The starting design is an 86-residue helical minibinder against integration host factor subunit beta from Cytophagales.

Target sequence: MTEILRKIEKRQEAQTSNAATMVEVDKEVVGQVLEDFFNVVKDKMAEGNNIYIRRFGSFVNKKRASKKGRDISRGEIIPIPEHFIPSFKPSKEFVEKIKGSDKVRLINEN

Starting binder sequence: NAIDQDDPDATPEERAERRRGAEGNIEILVEAARRAAGPPLDEGGERTLARLRRELYVVLDSPDPNSSVHMMMLAINAVAEIKRAQ

This is the structural model for those sequences.
């Protein structure tokens, strides 16, 4: 929390070219907005909305195809209906950042 | 617009989808600010949220590559303003 607050204050300073007064940012307010942001994302996705955050990625509902499963208690084939799961689709910049990461490569070397 | 410049190779459908998703993000920020401010809001609090929404749409069209952080800062500042007035 304190590191996030520090970054917000530094960003405010950089973006306010002639500001003589910074808005004091209460840590509890920052935490409340952040917590509510994530909860609202879930609620809005449940309503069928996709969310796009520039240079980070999209939160989308991804369709899972129907398939057949087995009812072991009855020995029958039953359908498993199609449904949706929440999914993250990274932005191009994010994908490229990971592709170029030596740290990610080194950690995952055989 | 600024979203289109982030990926000039995007198809028209991808651009439209990203625009809709970015507008969705704005509505999420307004609702998150409403919850954090502590509804029910008085008329002043509702005016502050209406101003926040307008400011977020301005930032959405901005060429600033850090617009997502700016949008979060606007939401936080709106909540702080509402709480000071109450």
């Amino acid at each position: 929390m304190t590191e996030i607050l520090r970054k917000i204050e530094k960003r405010q300073e950089a973006q306010t070219s002639n500001a003589a007064t910074m808005v004091e940012v209460d840590k509890e307010v920052v935490g409340q907005v952040l917590e509510d942001f994530f909860n609202v994302v879930k609620d809005k996705m449940a309503e069928g909305n996709n969310i796009y955050i520039r240079r980070f990625g999209s939160f989308v509902n991804k369709k899972r195809a129907s398939k057949k499963g087995r009812d072991i208690s009855r020995g029958e084939i039953i359908p498993i209906p199609e449904h949706f799961i929440p999914s993250f689709k990274p932005s191009k910049e994010f994908v490229e950042k990971i592709k170029g990461s030596d740290k990610v490569r080194l950690i995952n070397e055989n | 617009n600024a979203i289109d410049q982030d990926d000039p190779d995007a198809t028209p459908e991808e651009r439209a989808e990203r625009r809709r998703g970015a507008e969705g993000n704005i509505e999420i920020l307004v609702e998150a600010a409403r919850r954090a401010a502590g509804p029910p809001l008085d008329e002043g609090g509702e005016r502050t949220l209406a101003r926040l929404r307008r400011e977020l749409y301005v930032v959405l069209d901005s060429p600033d590559p850090n617009s997502s952080v700016h949008m979060m800062m606007l939401a936080i500042n709106a909540v702080a303003e509402i709480k000071r007035a109450q």

The binder's second helix lies across the target's Phe37, Val40 and Ile51, while its fourth helix meets the target's Arg11, Val30 and Val33. Near its N-terminus, aspartates form salt bridges with the target's Arg54 and Lys92. All structures and binding effects here are computational predictions, with no experimental measurements behind them. Each mutant is built on, and compared with, the best design so far.

## A2V+P65L

A2V+P65L is expected to be a much weaker binder. The binder's loop residue Pro65 rests against the target's Arg55, whereas leucine only grazes the target's Gln15. Val2, in the first helix, stays marginal. The binder also loses its Asp9 salt bridge to target Lys92 and its Gly21 backbone hydrogen bond to target Tyr52. Proline's rigidity may help position the loop, though either substitution could be responsible.

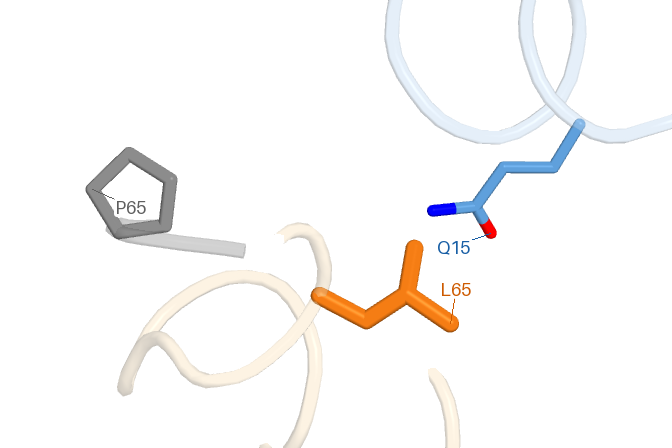
P65L near the target's Gln15, with the old binder laid onto the new pose, the old side chain gray, the new one orange and target residues blue. The close-ups each come from a single predicted structure, whose polar contacts are dashed; the text follows the consensus of the predictions, so the two can differ.

## R18K

With R18K, computed binding is essentially unchanged. Lysine in the binder's second helix leans on the target's Tyr52 just as arginine does, suggesting that either long, positive side chain serves. Arg18 stays.

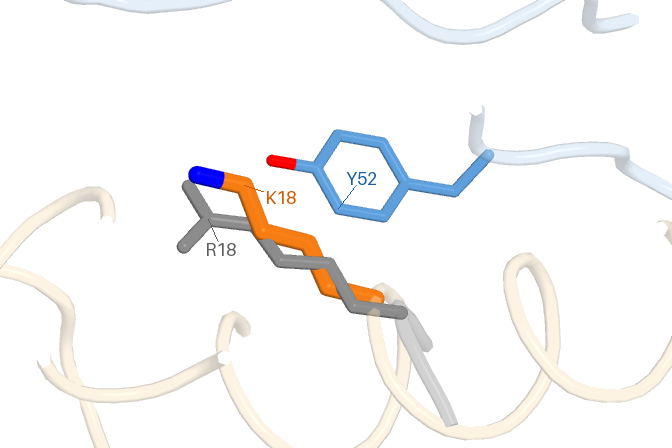
R18K beside the target's Tyr52.

## A2W+I28D

A2W+I28D is computed to be highly unfavorable, and no reliable bound structure emerges. The binder's Ile28 normally nestles among the target's Phe37, Val40, Val41, Lys44 and Ile51. Burying aspartate's charge in this largely hydrophobic patch is probably costly, although the bulky tryptophan at peripheral position 2 may contribute.

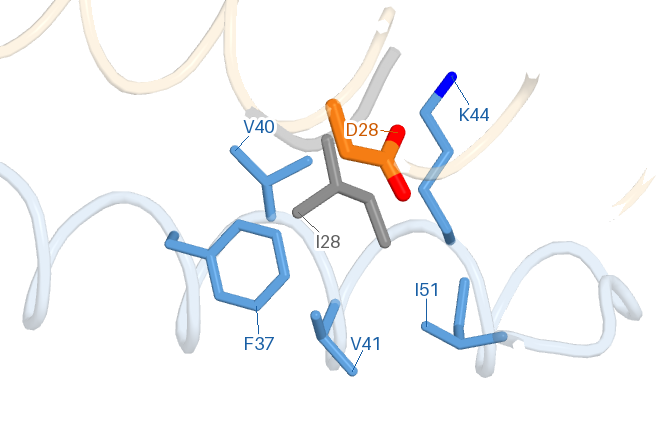
I28D with the target's Phe37, Val40, Val41, Lys44 and Ile51.

## E17S+V79R

Computed binding goes down with E17S+V79R. In the binder's fourth helix, Arg79 keeps valine's contacts with target Val29 and Val33 and adds a hydrogen bond to target Gln32, but the binder's Lys83 leaves Val29. Ser17 gives up glutamate's faint contact with target Asn50. A charged group may suit this valine-lined surface poorly, even with a new hydrogen bond.

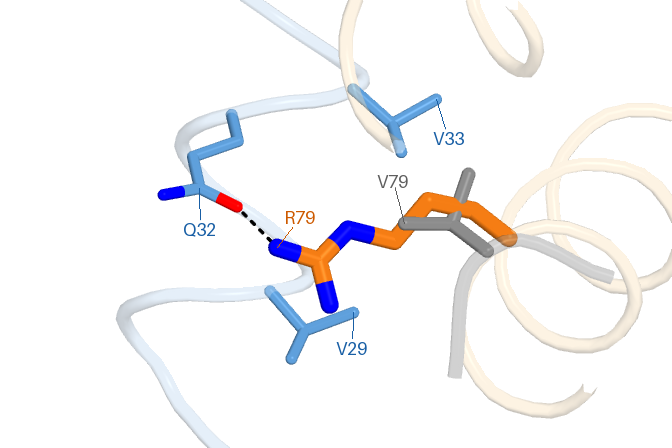
V79R with the target's Val29, Gln32 and Val33.

## A32Y+N77V

A32Y+N77V is expected to bind far more weakly, and its placement on the target is uncertain. The binder's Ala32 sits against target Asp36 and Phe37, where a tyrosine ring may not fit. Valine also cannot make the hydrogen bond from binder Asn77 to target Gln12.

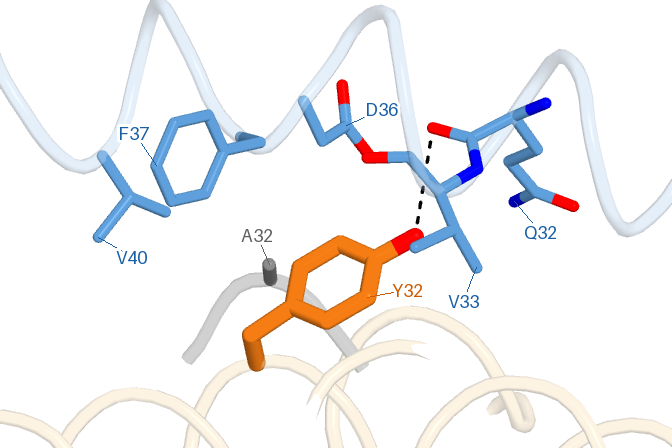
A32Y with the target's Gln32, Val33, Asp36, Phe37 and Val40.

## I3L

I3L is computed to be favorable. Isoleucine in the binder's first helix contacts the target's Arg54; leucine, branching farther from the backbone, reaches the target's Tyr52 too. The binder's Ala2 gains a backbone hydrogen bond to Arg54 and its Asp6 settles against Tyr52, while its Ser67 loses a hydrogen bond to Arg54. A closer fit of the first helix plausibly explains the gain, and this mutant becomes the best design so far.

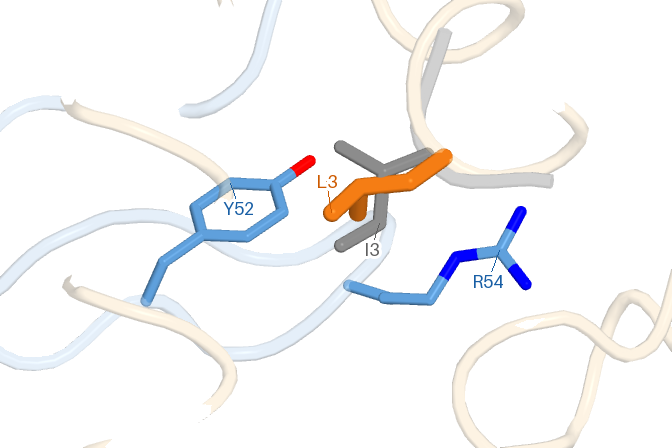
I3L with the target's Tyr52 and Arg54.

## S67A+N77E

Computed binding goes up with S67A+N77E. In the I3L design, the binder's Asn77 only brushes target Val23. The longer, negative glutamate lies against target Ile8 and forms a salt bridge with target Arg11. Binder position 67 hardly touches target Arg54 either way, though the binder's Leu60 now packs against and hydrogen-bonds to that arginine. Charge pairing is a likely contributor, but neither substitution is tested alone. Both are carried forward.

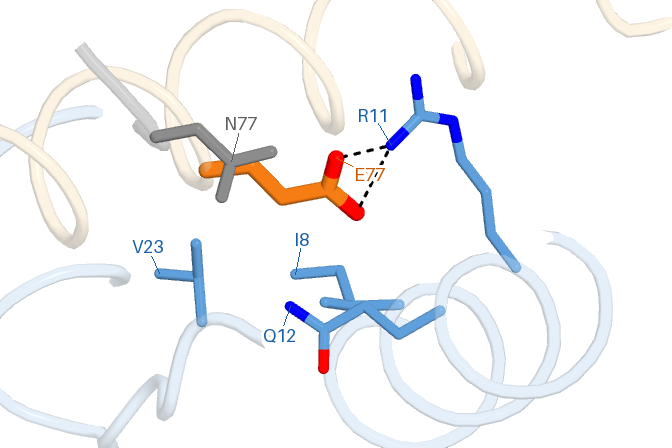
N77E with the target's Ile8, Arg11, Gln12 and Val23.

## H70R

H70R is computed to be neutral and is not kept. The binder's His70, in the fourth helix, hydrogen-bonds to target Arg11, whereas arginine only skims target Gln15. The salt bridge from binder Glu77 to Arg11 also disappears. These losses do not explain the unchanged outcome, and caution against crediting that bridge alone for the previous gain.

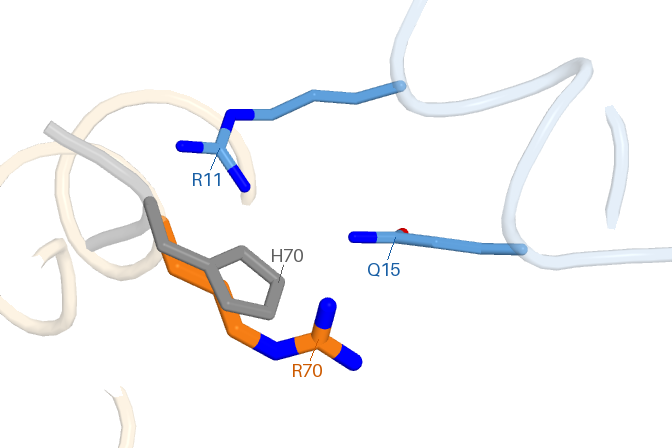
H70R with the target's Arg11 and Gln15.

## M73I

Computed binding holds steady with M73I. Methionine in the binder's fourth helix spans the target's Lys7, Ile8 and Arg11; the shorter isoleucine covers only Lys7 and Ile8. Either hydrophobic side chain appears adequate, and Met73 stays.

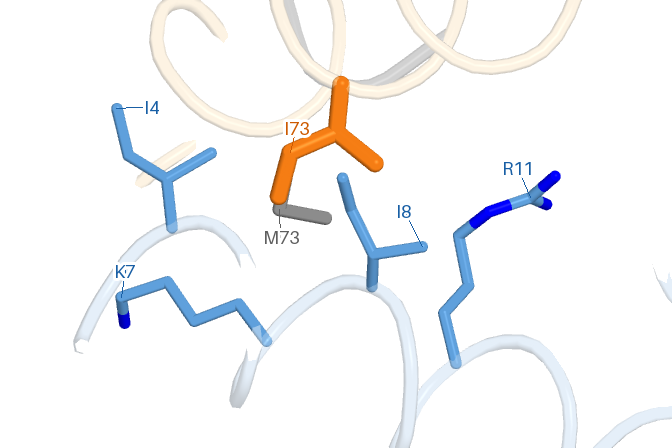
M73I with the target's Ile4, Lys7, Ile8 and Arg11.

## D61N+L74I

D61N+L74I is expected to bind about as well as the best design so far, and is set aside. Binder position 61, in the third helix, remains barely in reach of target Arg54, so its charge may matter little. Ile74 rests on target Arg11 as leucine does.

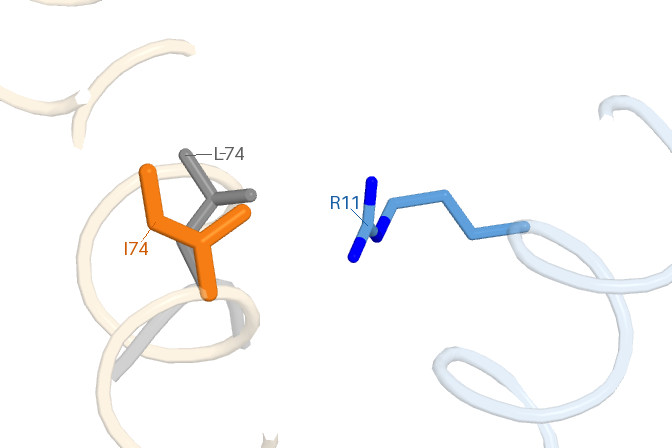
L74I beside the target's Arg11.

## L60F+I76A

L60F+I76A is computed to be strongly unfavorable. Phe60 preserves the binder's contacts with target Arg54, but shrinking binder Ile76 to alanine gives up target Ile8 and Val33, leaving only Val30. The binder's Leu3 also loses target Tyr52 and Arg54. An underfilled hydrophobic site is a reasonable explanation, though phenylalanine might also disturb the first helix.

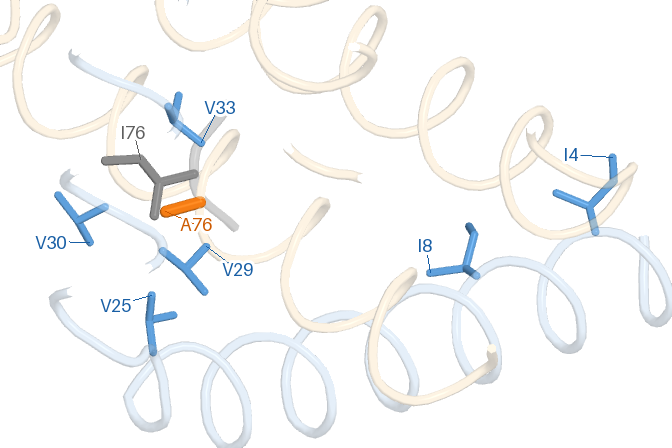
I76A with the target's Ile4, Ile8, Val25, Val29, Val30 and Val33.

## D7V+S62A

Computed binding drops sharply with D7V+S62A, which alters two binder loops. Valine cannot replace Asp7's salt bridge to target Lys92, and the bridge from binder Asp9 goes with it. Ala62 loses the backbone hydrogen bond that Ser62 makes to target Arg54. Both loops seem to lose a tether.

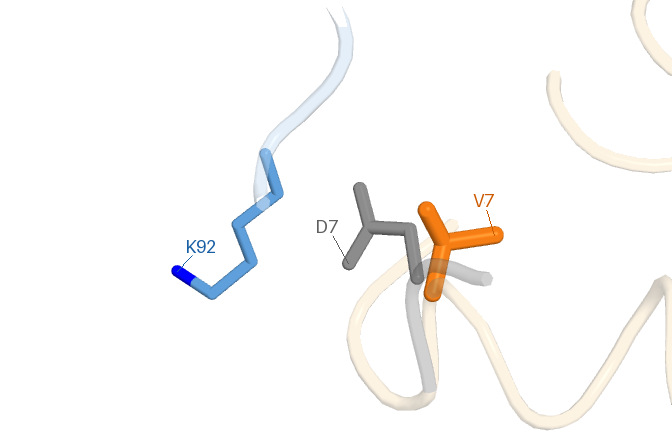
D7V near the target's Lys92.

## N25I+L60D

N25I+L60D is expected to be a far weaker binder. Binder position 25 shifts its contact from target Ile51 to Ile53. Asp60 keeps the backbone hydrogen bond to target Arg54 but loses leucine's packing and forms no salt bridge. The binder's Ala2 and Leu3 also leave Arg54, and its Asp7 stops packing against target Lys92. Simply placing an acid near an arginine evidently does not ensure pairing.

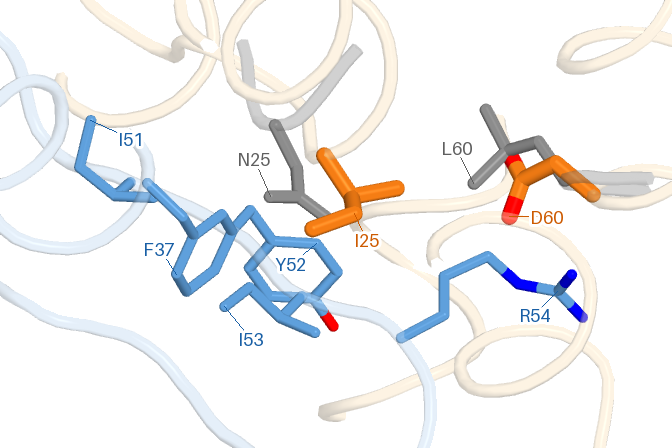
N25I+L60D with the target's Phe37, Ile51, Tyr52, Ile53 and Arg54.

## D7S+A22R

D7S+A22R is computed to be very unfavorable. Arg22, in the binder's second helix, lies against target Tyr52, which alanine scarcely reaches, but the binder's Leu3 loses both Tyr52 and target Arg54. Ser7 has no lasting contact with target Lys92. Both mutants lacking Asp7 fare badly, which suggests its charge matters, although each carries another substitution.

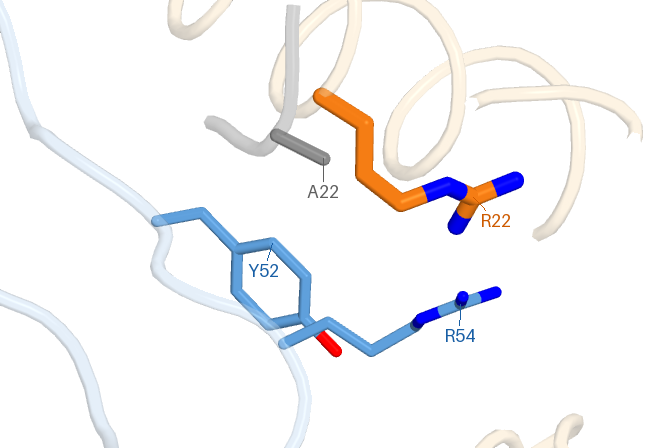
A22R with the target's Tyr52 and Arg54.

## G24M+I28V

G24M+I28V is expected to be a stronger binder. Gly24 in the binder's second helix makes no steady contact, whereas methionine reaches the target's Lys44, Asn49 and Ile51. One turn along, Val28 gives up target Val41 but retains isoleucine's other contacts. Methionine probably covers unused surface and favors a helix more than glycine does, while valine may make room for it. The pair is carried forward.

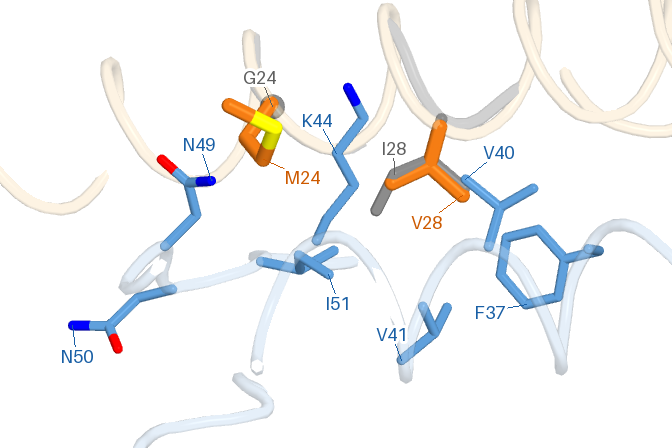
G24M+I28V with the target's Phe37, Val40, Val41, Lys44, Asn49, Asn50 and Ile51.

## D6S+N25L

D6S+N25L leaves computed binding about level and is not adopted. Serine loses binder Asp6's hydrogen bond to target Tyr52 and salt bridge to target Arg54. Meanwhile, binder Leu25 extends asparagine's contact with target Ile51 to Phe37 and Ile53. The hydrophobic gain may offset the polar loss.

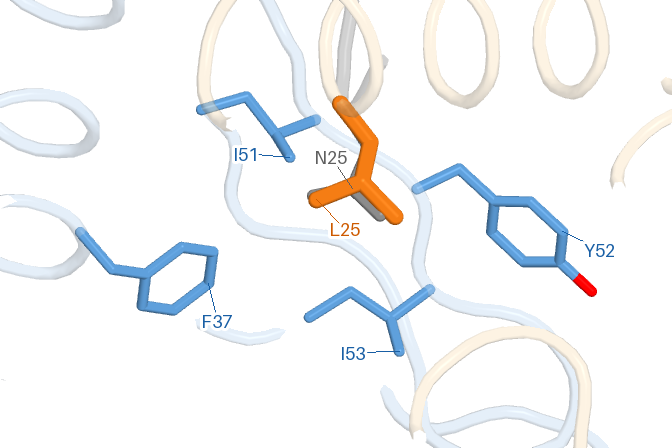
N25L with the target's Phe37, Ile51, Tyr52 and Ile53.

## E17H+A32Q

Computed binding falls steeply with E17H+A32Q. The binder's His17 hydrogen-bonds to target Asn50, and its Gln32 adds contact with target Val33 and a hydrogen bond to the backbone of target Phe37. Binder Lys83 loses its hydrogen bond to the target's own Gln32. The contacts do not account for so large a drop; crowding where alanine sat is one possibility.

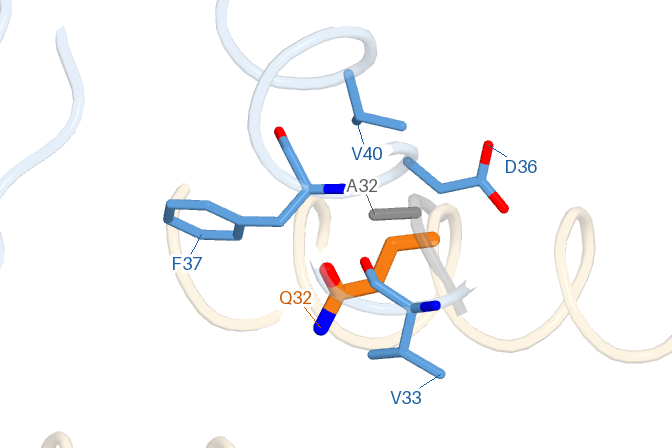
A32Q with the target's Val33, Asp36, Phe37 and Val40.

## G21E+A85S

G21E+A85S is computed to make little difference and is not kept. The binder's Glu21 retains glycine's backbone hydrogen bond to target Tyr52, packs along target Asn50, Ile51 and Tyr52, and hydrogen-bonds to target Ser58. Binder position 85 stays off the interface. The cost of taking glutamate out of water may cancel its added contacts.

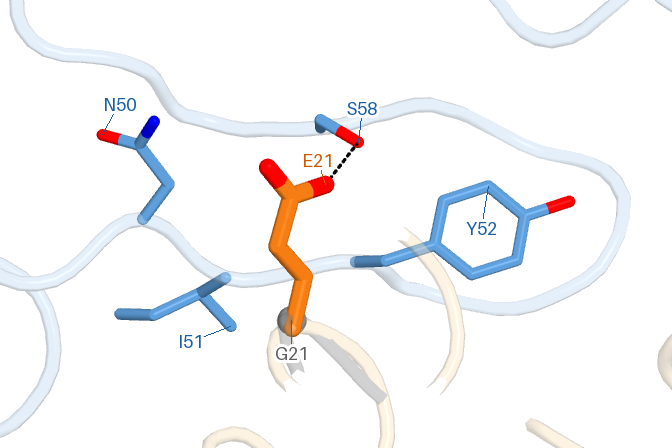
G21E with the target's Asn50, Ile51, Tyr52 and Ser58.

## A32P+L60Q

A32P+L60Q is expected to be a weaker binder. Pro32 keeps target Asp36 but loses Phe37, and the binder's nearby Arg35 and Ala36 shed packing contacts, consistent with proline distorting the second helix. Binder Gln60 keeps the backbone hydrogen bond to target Arg54 without leucine's packing, so either substitution could contribute.

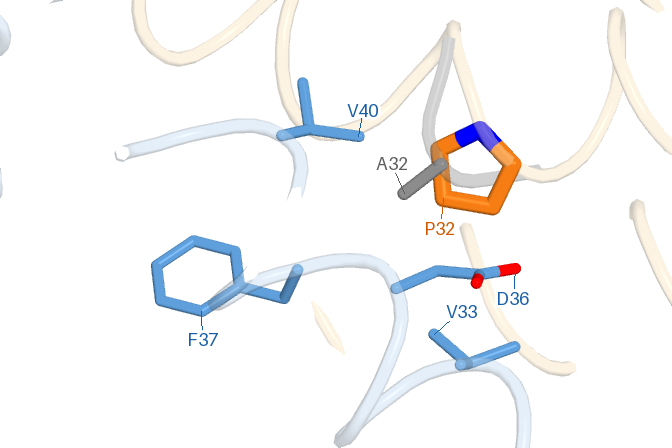
A32P with the target's Val33, Asp36, Phe37 and Val40.

## The final design

The best design overall carries I3L+G24M+I28V+S67A+N77E. It is expected to be a much stronger binder than the starting design, and its interface is modelled with confidence.

Final binder sequence: NALDQDDPDATPEERAERRRGAEMNIEVLVEAARRAAGPPLDEGGERTLARLRRELYVVLDSPDPNASVHMMMLAIEAVAEIKRAQ

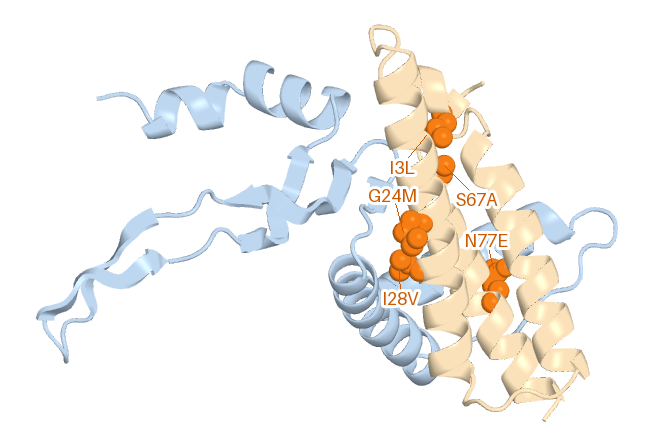
The final complex, with the target pale blue, the binder pale orange and side chains that differ from the start as orange spheres.

## What this target wants from a binder

The predictions favor hydrophobic side chains over the target's two nonpolar patches. The binder's Met24 and Val28 together cover the region around target Phe37, Val40 and Ile51, with a small alanine at binder position 32 beside them. The binder's Ile76 and Val79 cover the patch formed by target Ile8, Val29, Val30 and Val33, and either methionine or isoleucine serves at binder position 73.

Around these patches, the predictions favor acids facing the target's basic residues: binder Asp7 and Asp9 at Lys92, and binder Glu77 at Arg11. The target's Tyr52 and Arg54 are well served by leucine at binder position 3, supported by the binder's Leu60 and by backbone hydrogen bonds.

The changes to avoid, with the caveat that each is seen only alongside another substitution, are charge at binder positions 28 or 79, bulk or proline at 32, shrinking Ile76, and replacing Asp7, Leu60 or Pro65. Extra contacts alone do not ensure better computed binding; the favored designs add well-matched side chains while keeping the main hydrophobic contacts and the charge pairing with target Lys92 in place.